The target is a molecular chaperone from Aggregatibacter, possibly a single domain of it: MQRICKTLFFMTALLPFGVMAKVSVTNPTIIATQQAGEPSAIFMELHNSDNQAVNLAMVQSSQPANLVLHGTQNGKMITTTGIEIPAKGNVQLKPGGLHIMVFDSAKVLRAGERFPLTLMFDNGEKVAVDAAIVGH

The starting binder is a nanobody, numbered sequentially rather than by an antibody scheme: QVQLVESGGGLVQAGGSLRLSCAASGSISSIALAGWYRQAPGKQRDFLAVIISDGDTKYADSVKGRFTISRDNAKNTAYLQMNSLKVEDTAVYYCAAIPDVRSLLLYWGQGTQVTVSS

Predicted starting complex, target first:
């Protein structure tokens, strides 16, 4: 007499827990310019709610310009290849510290307008940001 | 207060060379960035070159290989060496500088005329 073994397996798809973690941005701003091509800078605060550190590796914009990650070392402006945001931590981009330089912008950056940018992190996340163009 | 003064402009024949200087004076702690720009009549001001305090440089494609930016930190002076000049290089040349990384305020010079004759 043959017994049929019935095994009901619920296929529980384990969603990656890290998919729920996000970097958020507070007060993204960019300095207004008077001339196209004039250099500018972007400031913001980055908040990492994840249990693992993430690295801001690249920034891009749909407005033609060169965006470069910078830092400050011994009172000097330096190029950097990334900005680490600690687990459960915050990083501020500000004058005299870490910031994003804008070179060769195709348009004049007018106060009261917005500057679109995308932050790209080494965990594969992308964060769209509209920076407020502000005067000095 | 910071003041930028360009010098070294003038008339030159096509194929010739000029060296521009930008001397910074006033309340200067450390120049974070110095750059050169130009404006031809009826045109927008164009980026040419920038040098950052760590020595990194960037050039516009139109001048790469012909123009060289450099700086003398002891003199608070930036230079633009312009070689193989063309008639289309005729413009007013402006220097710009960020003399304090903490404020990131950009200052401009008054400009110096460069005229390239054929």
């Amino acid at each position: 007499m043959q017994r049929i073994c019935k095994t009901l397996f619920f296929m529980t798809a384990l969603l990656p827990f890290g998919v729920m973690a996000k970097v958020s941005v507070t007060n993204p701003t960019i300095i207004a310019t008077q001339q196209a091509g004039e250099p500018s800078a972007i400031f913001m605060e980055l908040h990492n709610s994840d249990n693992q550190a993430v690295n801001l590796a690249m920034v891009q914009s749909s407005q033609p310009a060169n965006l470069v990650l910078h830092g400050t070392q011994n009172g000097k402006m330096i190029t950097t290849t990334g900005i680490e945001i600690p687990a459960k931590g915050n990083v501020q981009l500000k004058p005299g510290g870490l910031h994003i330089m804008v070179f060769d912008s195709a348009k004049v950056l007018r106060a009261g307008e917005r500057f679109p940018l995308t932050l790209m992190f080494d965990n594969g996340e992308k964060v769209a940001v509209d920076a407020a163009i502000v005067g000095h | 207060q910071v003041q930028l003064v360009e010098s070294g402009g003038g008339l030159v024949q096509a194929g010739g060379s000029l060296r521009l200087s930008c001397a910074a004076s006033g309340s200067i702690s450390s120049i974070a960035l110095a750059g050169w720009y130009r404006q031809a009549p009826g045109k927008q001001r164009d980026f040419l070159a920038v040098i950052i305090s760590d020595g990194d440089t960037k050039y516009a494609d139109s001048v790469k290989g012909r123009f060289t930016i450099s700086r003398d930190n002891a003199k608070n002076t930036a230079y633009l060496q312009m070689n193989s000049l063309k008639v289309e290089d005729t413009a007013v040349y402006y220097c710009a500088a960020i003399p304090d990384v903490r404020s990131l305020l950009l200052y401009w010079g008054q400009g110096t005329q460069v005229t390239v004759s054929s």

All structures and changes in binding described here are computed predictions, not measurements.

Problem: The starting nanobody is the first working design. What does the mutation L106H, in CDR3, do to it?

Solution: The variant is predicted to bind much more weakly. L106 lies against the target's E38 and P39, and with histidine there the nanobody cannot be placed reliably. A polar ring is probably a poor substitute for leucine against proline and the carbon stem of glutamate. The leucine stays.

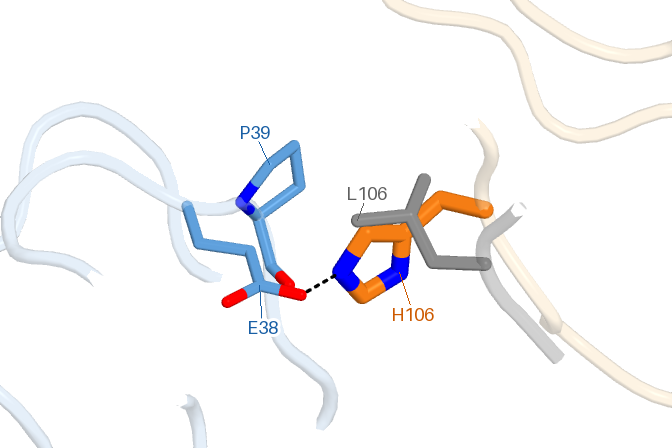
L106H is shown with the old side chain in gray, the new one in orange, and the target's E38 and P39 in blue. Dashes in these pictures mark polar contacts in a single prediction; the description keeps to bonds found in a majority of the models.

Problem: How does the design fare when V101E puts a negative charge in CDR3?

Solution: It ranks about the same, and the mutation is not kept. V101 touches the target's T72, G75 and M77 and shares a backbone hydrogen bond with G96. Glutamate finds no lasting partner and the nanobody sits differently, so the tie does not show that a charge fits the valine's site.

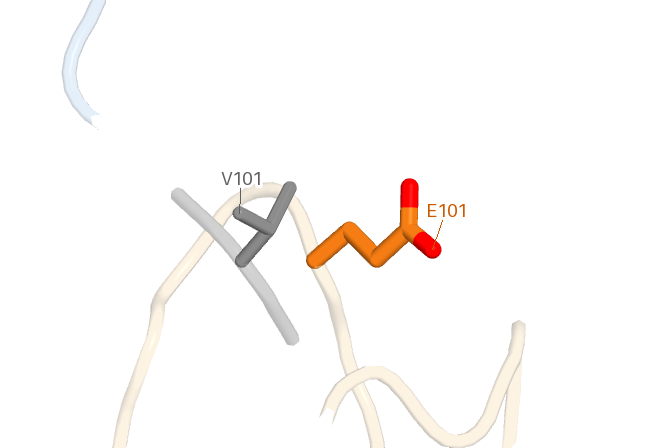
V101E is shown with the old binder laid onto the new pose.

Problem: K58N replaces a long, charged CDR2 side chain with a short amide. What follows?

Solution: The modelled interface improves, and K58N enters the working design. Lysine rests on the target's F103, whereas asparagine makes a hydrogen bond to the target's N66. Amides can both donate and accept such bonds, so this pairing plausibly explains the gain. The binder's R102 also settles against the target's G96.

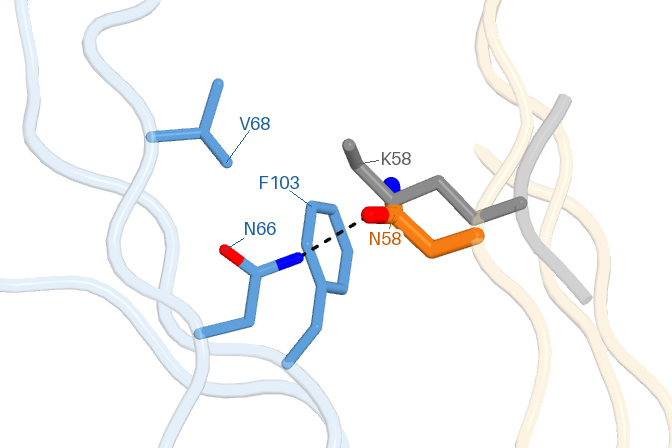
K58N appears with the target's N66, V68 and F103.

Problem: What happens when I52F brings an aromatic ring into CDR2?

Solution: The mutation is predicted to weaken binding and is dropped. I52 nestles among the target's H70, M77 and I78, while the phenylalanine variant has no dependable binding position. Both side chains are hydrophobic, which suggests that the difficulty is one of shape.

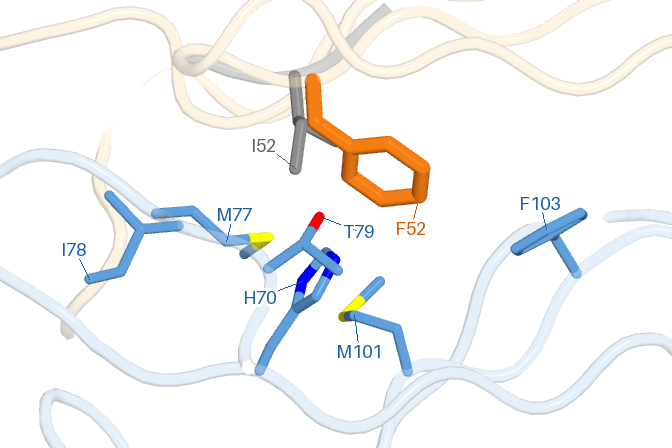
I52F is drawn among the target's H70, M77, I78, T79, M101 and F103.

Problem: Does removing a small CDR1 side chain, through S30G, make a difference?

Solution: Predicted binding is essentially unchanged, and serine stays. S30 only grazes the target's K76, and glycine makes no consistent contact, so there seems to be little here to lose.

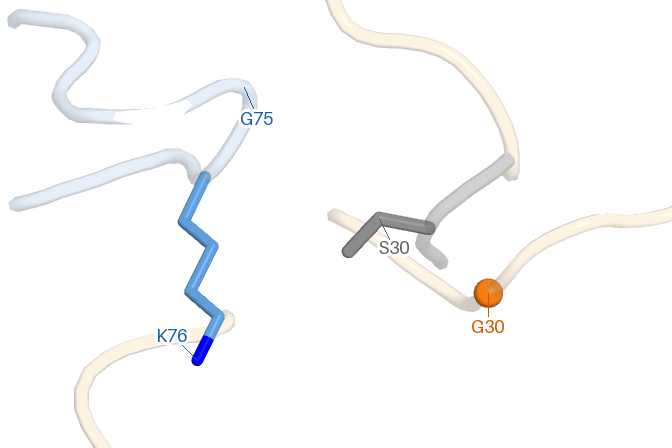
S30G is seen near the target's G75 and K76.

Problem: This round places an acid in CDR3 with S103D. How does it rank?

Solution: It ranks higher, so S103D joins K58N in the working design. Serine hardly reaches the target's H136, but aspartate gains a backbone hydrogen bond to it, while the binder's R102 loosens from the target's G96. Since the new bond involves backbone, the benefit may come from how the loop sits rather than from the charge directly.

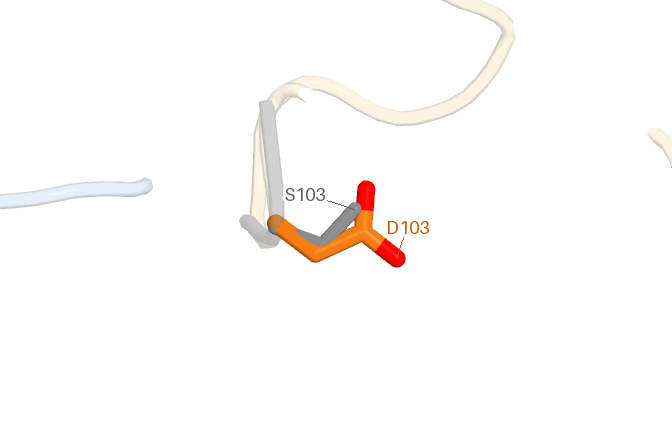
The binder's S103D is shown in close-up.

Problem: What comes of changing two CDR2 neighbours together, S53L/D54K?

Solution: The modelled interface deteriorates sharply, and neither mutation is kept. S53 contacts the target's K76 and M77 and hydrogen-bonds to the M77 backbone. D54 lies on the target's I78 and bonds to the T79 backbone. With both replaced, no convincing complex emerges. Losing short polar groups that engage the target's strand is a likely cause, though the blame cannot be divided between the two.

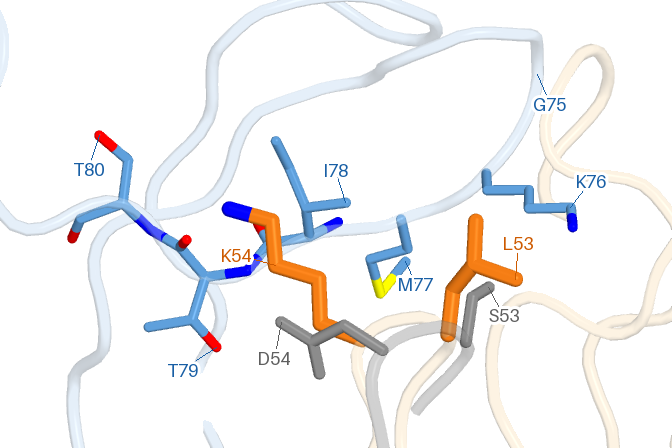
S53L/D54K, laid onto the earlier design's pose, is shown along target residues G75 to T80.

Problem: R102V trades a CDR3 arginine for a small hydrophobic residue. What is the effect?

Solution: The ranking hardly moves, and the working design stays as it is. Arginine and valine alike only brush the target's P95 and G96, so neither appears to contribute much.

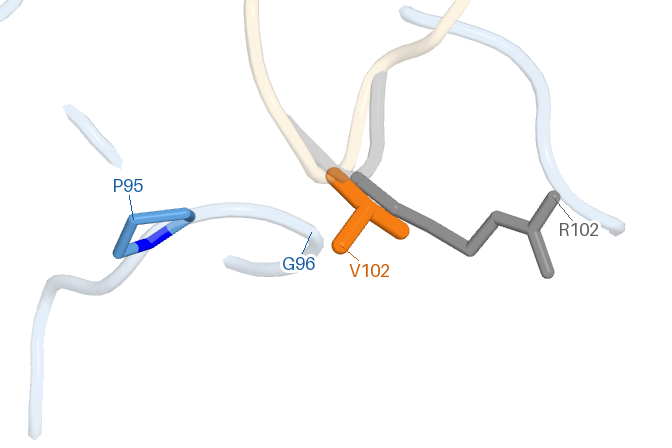
R102V is drawn beside the target's P95 and G96.

Problem: And what if that mutation comes with a second in CDR3, as P99F/R102V?

Solution: The pair is predicted to strengthen binding, and both are carried forward. Position 99 has no persistent target contact before or after, and position 102 still just skims the target's P95 and G96. The binder even loses A32's contact with target M77 and R45's hydrogen bond to target Q35, so the contacts do not explain the gain. Because R102V alone is neutral, P99F seems to matter, by itself or with the valine, perhaps by changing the loop's preferred shape.

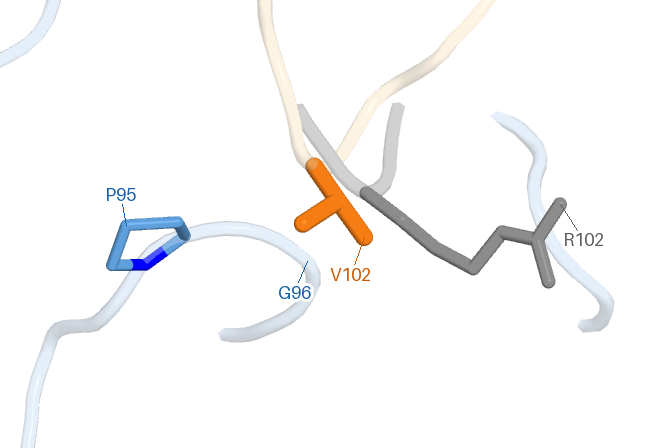
The R102V half of the pair is shown with the target's P95 and G96.

Problem: D54Y/V101L enlarges one side chain in CDR2 and one in CDR3. How does the design respond?

Solution: It ranks far lower, and the pair is discarded. Y54 still touches the target's I78 but lacks aspartate's hydrogen bonds to the M77 and T79 backbones. L101 keeps most of valine's contacts, including the bond to target G96, and adds K76. Elsewhere, the binder's L33, S53 and L104 stop packing against the target's P39, M77 and I31, respectively. The missing strand bonds are a plausible cause, but neither mutation is tested alone.

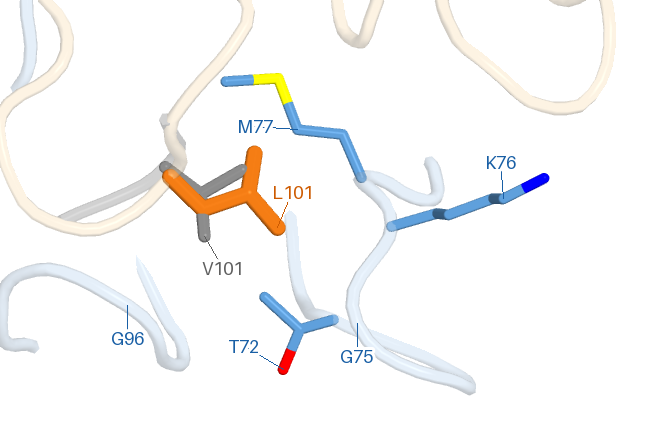
V101L appears with the target's T72, G75, K76, M77 and G96.

Problem: What does Y59K, an exchange of ring for charge in CDR2, do?

Solution: The modelled interface is about as good as before, and tyrosine is retained. Neither residue holds a contact with the target, which probably accounts for the indifference.

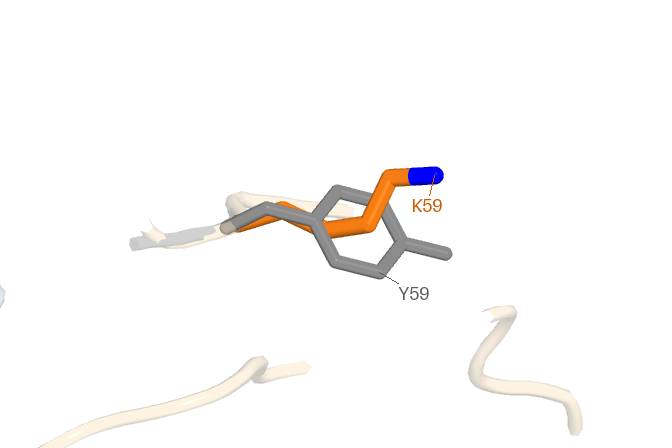
The close-up shows the binder's Y59K.

Problem: L33Y/I52V grows a CDR1 side chain while trimming one in CDR2. What is the net result?

Solution: This variant is predicted to bind far more weakly and is set aside. L33 spans the target's P39, M77 and F103, whereas tyrosine misses M77. V52 touches the target's F103 instead of H70, M77 and I78. The binder's N58 also leaves F103, and a new hydrogen bond from D54 to target T79 does not make up the difference. Both mutated positions let go of M77, which may matter, but their effects cannot be separated.

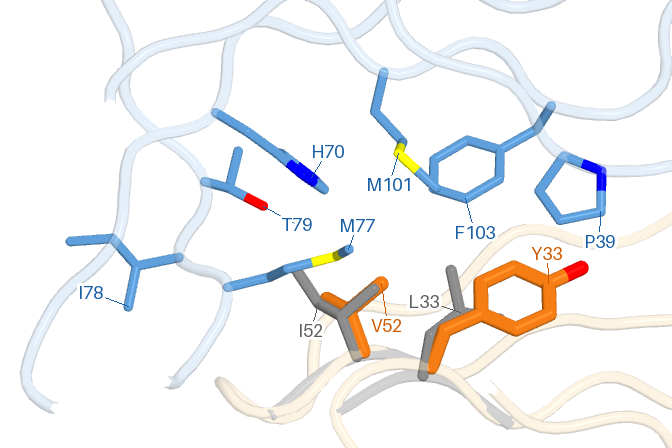
L33Y/I52V is shown with target residues including P39, H70, M77, I78 and F103.

Problem: I52L swaps the CDR2 isoleucine for its isomer. Where does that leave the design?

Solution: It ranks much lower, so isoleucine remains. Leucine keeps the target's H70 and M77 but loses I78. The binder's L33 also parts from target P39, while S53 loses its packing and D54 its backbone bond with target M77. Size and hydrophobicity are unchanged, so isoleucine's branching close to the backbone probably helps seat the whole loop, a reading that also fits I52F.

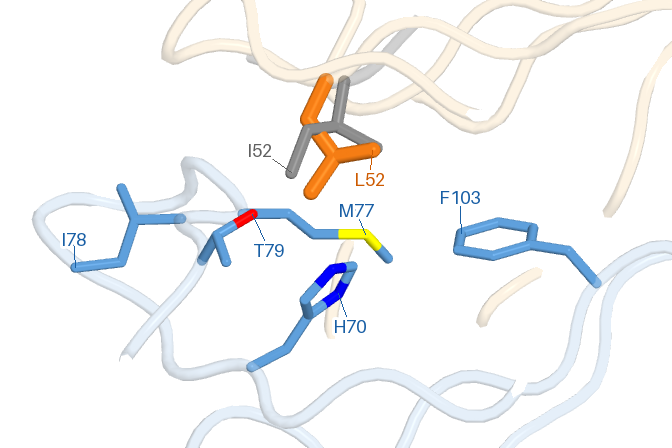
I52L is drawn with the target's H70, M77, I78, T79 and F103.

Problem: What about L33A/N58Q, which shortens a CDR1 residue and lengthens the CDR2 amide?

Solution: The pair is predicted to weaken binding greatly and is not adopted. Of leucine's three target partners, alanine retains only a faint touch on M77. Q58 preserves the hydrogen bond to target N66 but no longer lies against N66 or F103. The binder's D54 loses its backbone bond with target M77, and L104 its contact with target I31. Thinner packing is the likely cost, from either mutation or both.

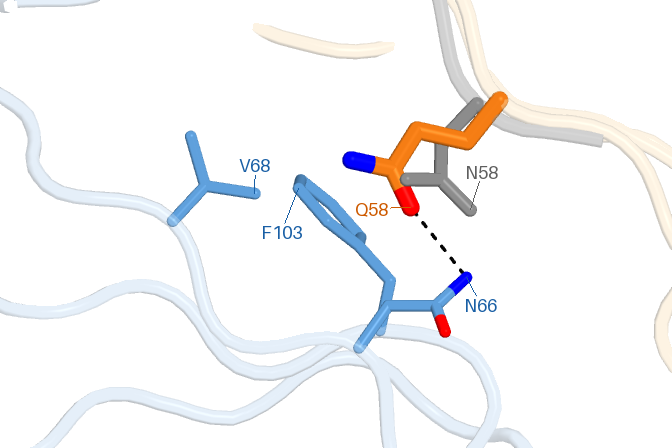
N58Q is seen beside the target's N66, V68 and F103.

Problem: Back in CDR3, how does the small amide of L106N perform?

Solution: Predicted binding is much weaker, and leucine stays. As with histidine, the contact with the target's E38 and P39 gives way to an uncertain placement of the nanobody. Two polar replacements with the same result suggest that this spot needs a nonpolar side chain.

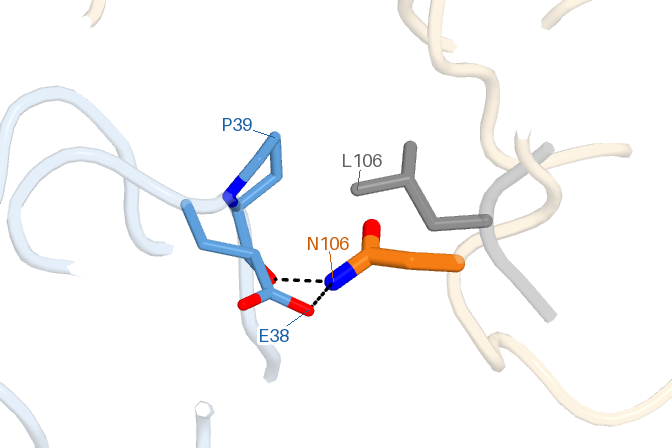
L106N appears next to the target's E38 and P39.

Problem: N58R returns a positive charge to this CDR2 position. What happens?

Solution: The modelled interface deteriorates, so asparagine is kept. Arginine lies along the target's V68 and F103 but makes no hydrogen bond to N66, and a new backbone bond from the binder's L104 to target H136 does not compensate. Lysine and arginine both trail asparagine, which points to a preference for a compact partner for N66.

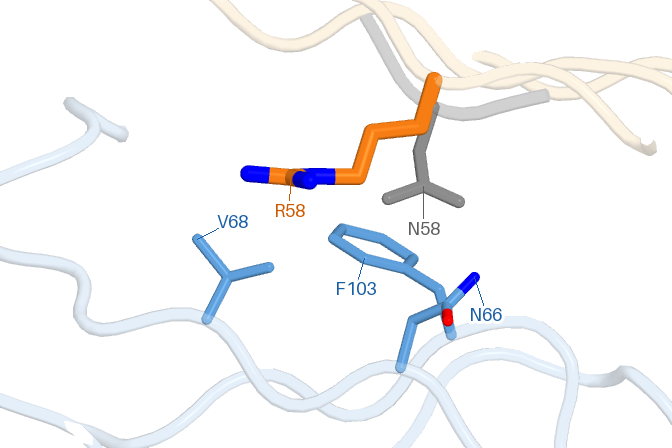
N58R is shown with the target's N66, V68 and F103.

Problem: D56E keeps a CDR2 charge and adds one carbon. How does it compare?

Solution: The variant is predicted to bind more weakly and is left behind. Aspartate both touches and hydrogen-bonds to the target's T79, while glutamate only touches it. The longer chain probably carries the acid out of position, and the design slips even though the binder's D54 picks up a bond to T79.

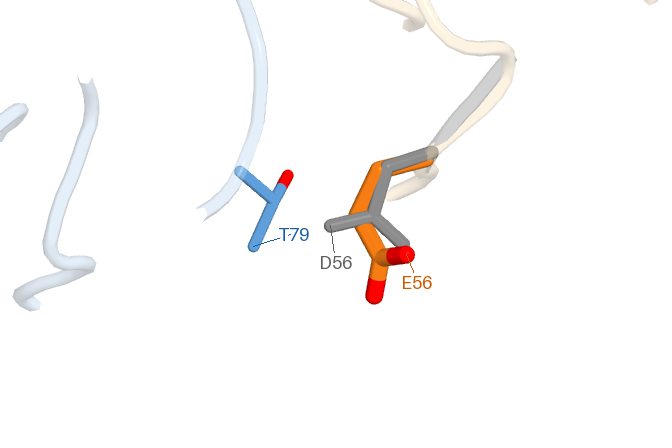
D56E is drawn beside the target's T79.

Problem: What does an acid further along CDR2, Y59D, bring?

Solution: It ranks level with the working design and is not taken up. Like tyrosine and lysine, aspartate has no regular contact with the target, so position 59 appears to tolerate either charge.

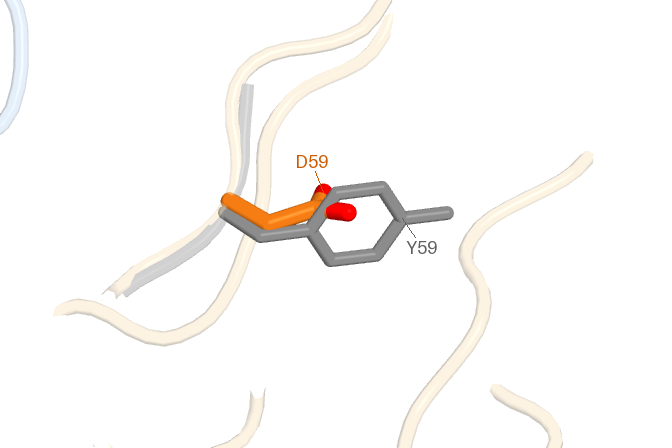
The binder's Y59D is seen in close-up.

The best design overall carries K58N/P99F/R102V/S103D, ranks far higher than the starting nanobody and has a confidently modelled interface. Its sequence is: QVQLVESGGGLVQAGGSLRLSCAASGSISSIALAGWYRQAPGKQRDFLAVIISDGDTNYADSVKGRFTISRDNAKNTAYLQMNSLKVEDTAVYYCAAIFDVVDLLLYWGQGTQVTVSS

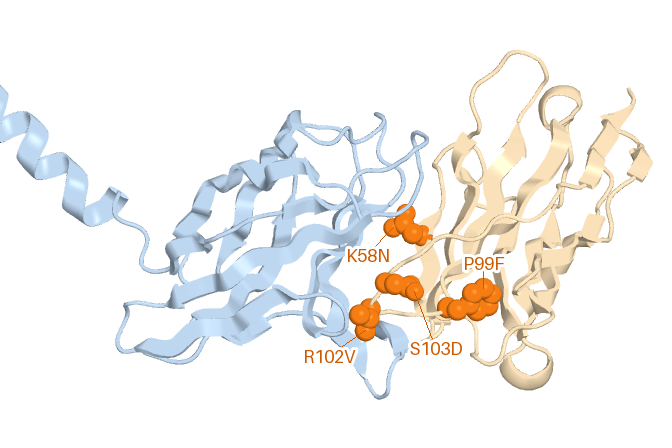
The whole final complex is shown with the target in pale blue, the binder in pale orange and the side chains that differ from the start as orange spheres.

Against this target, the predictions favor a CDR2 that fits closely along the target strand from K76 to T79. That means isoleucine at binder position 52, against the target's H70, M77 and I78, and short polar residues at 53, 54 and 56 to hydrogen-bond with that strand. At binder position 58 they prefer asparagine, which bonds to the target's N66 while touching F103.

Around this core they favor aliphatic side chains: the binder's L33 across the target's P39, M77 and F103, and its L106 on E38 and P39. In CDR3, V101 holds a compact site by the target's M77 and G96, and D103 adds a backbone bond to target H136. F99 with V102 helps for reasons the contacts leave open, while binder positions 30 and 59 tolerate the changes tried.

The predictions argue against polar residues at binder position 106, long positive ones at 58, and even conservative swaps at 52 and 56. Resizing 33 or enlarging 53, 54 or 101 also looks risky, although the losses there come only from paired mutations. At the centre of this interface, the models favor exact length and branching as well as suitable chemistry.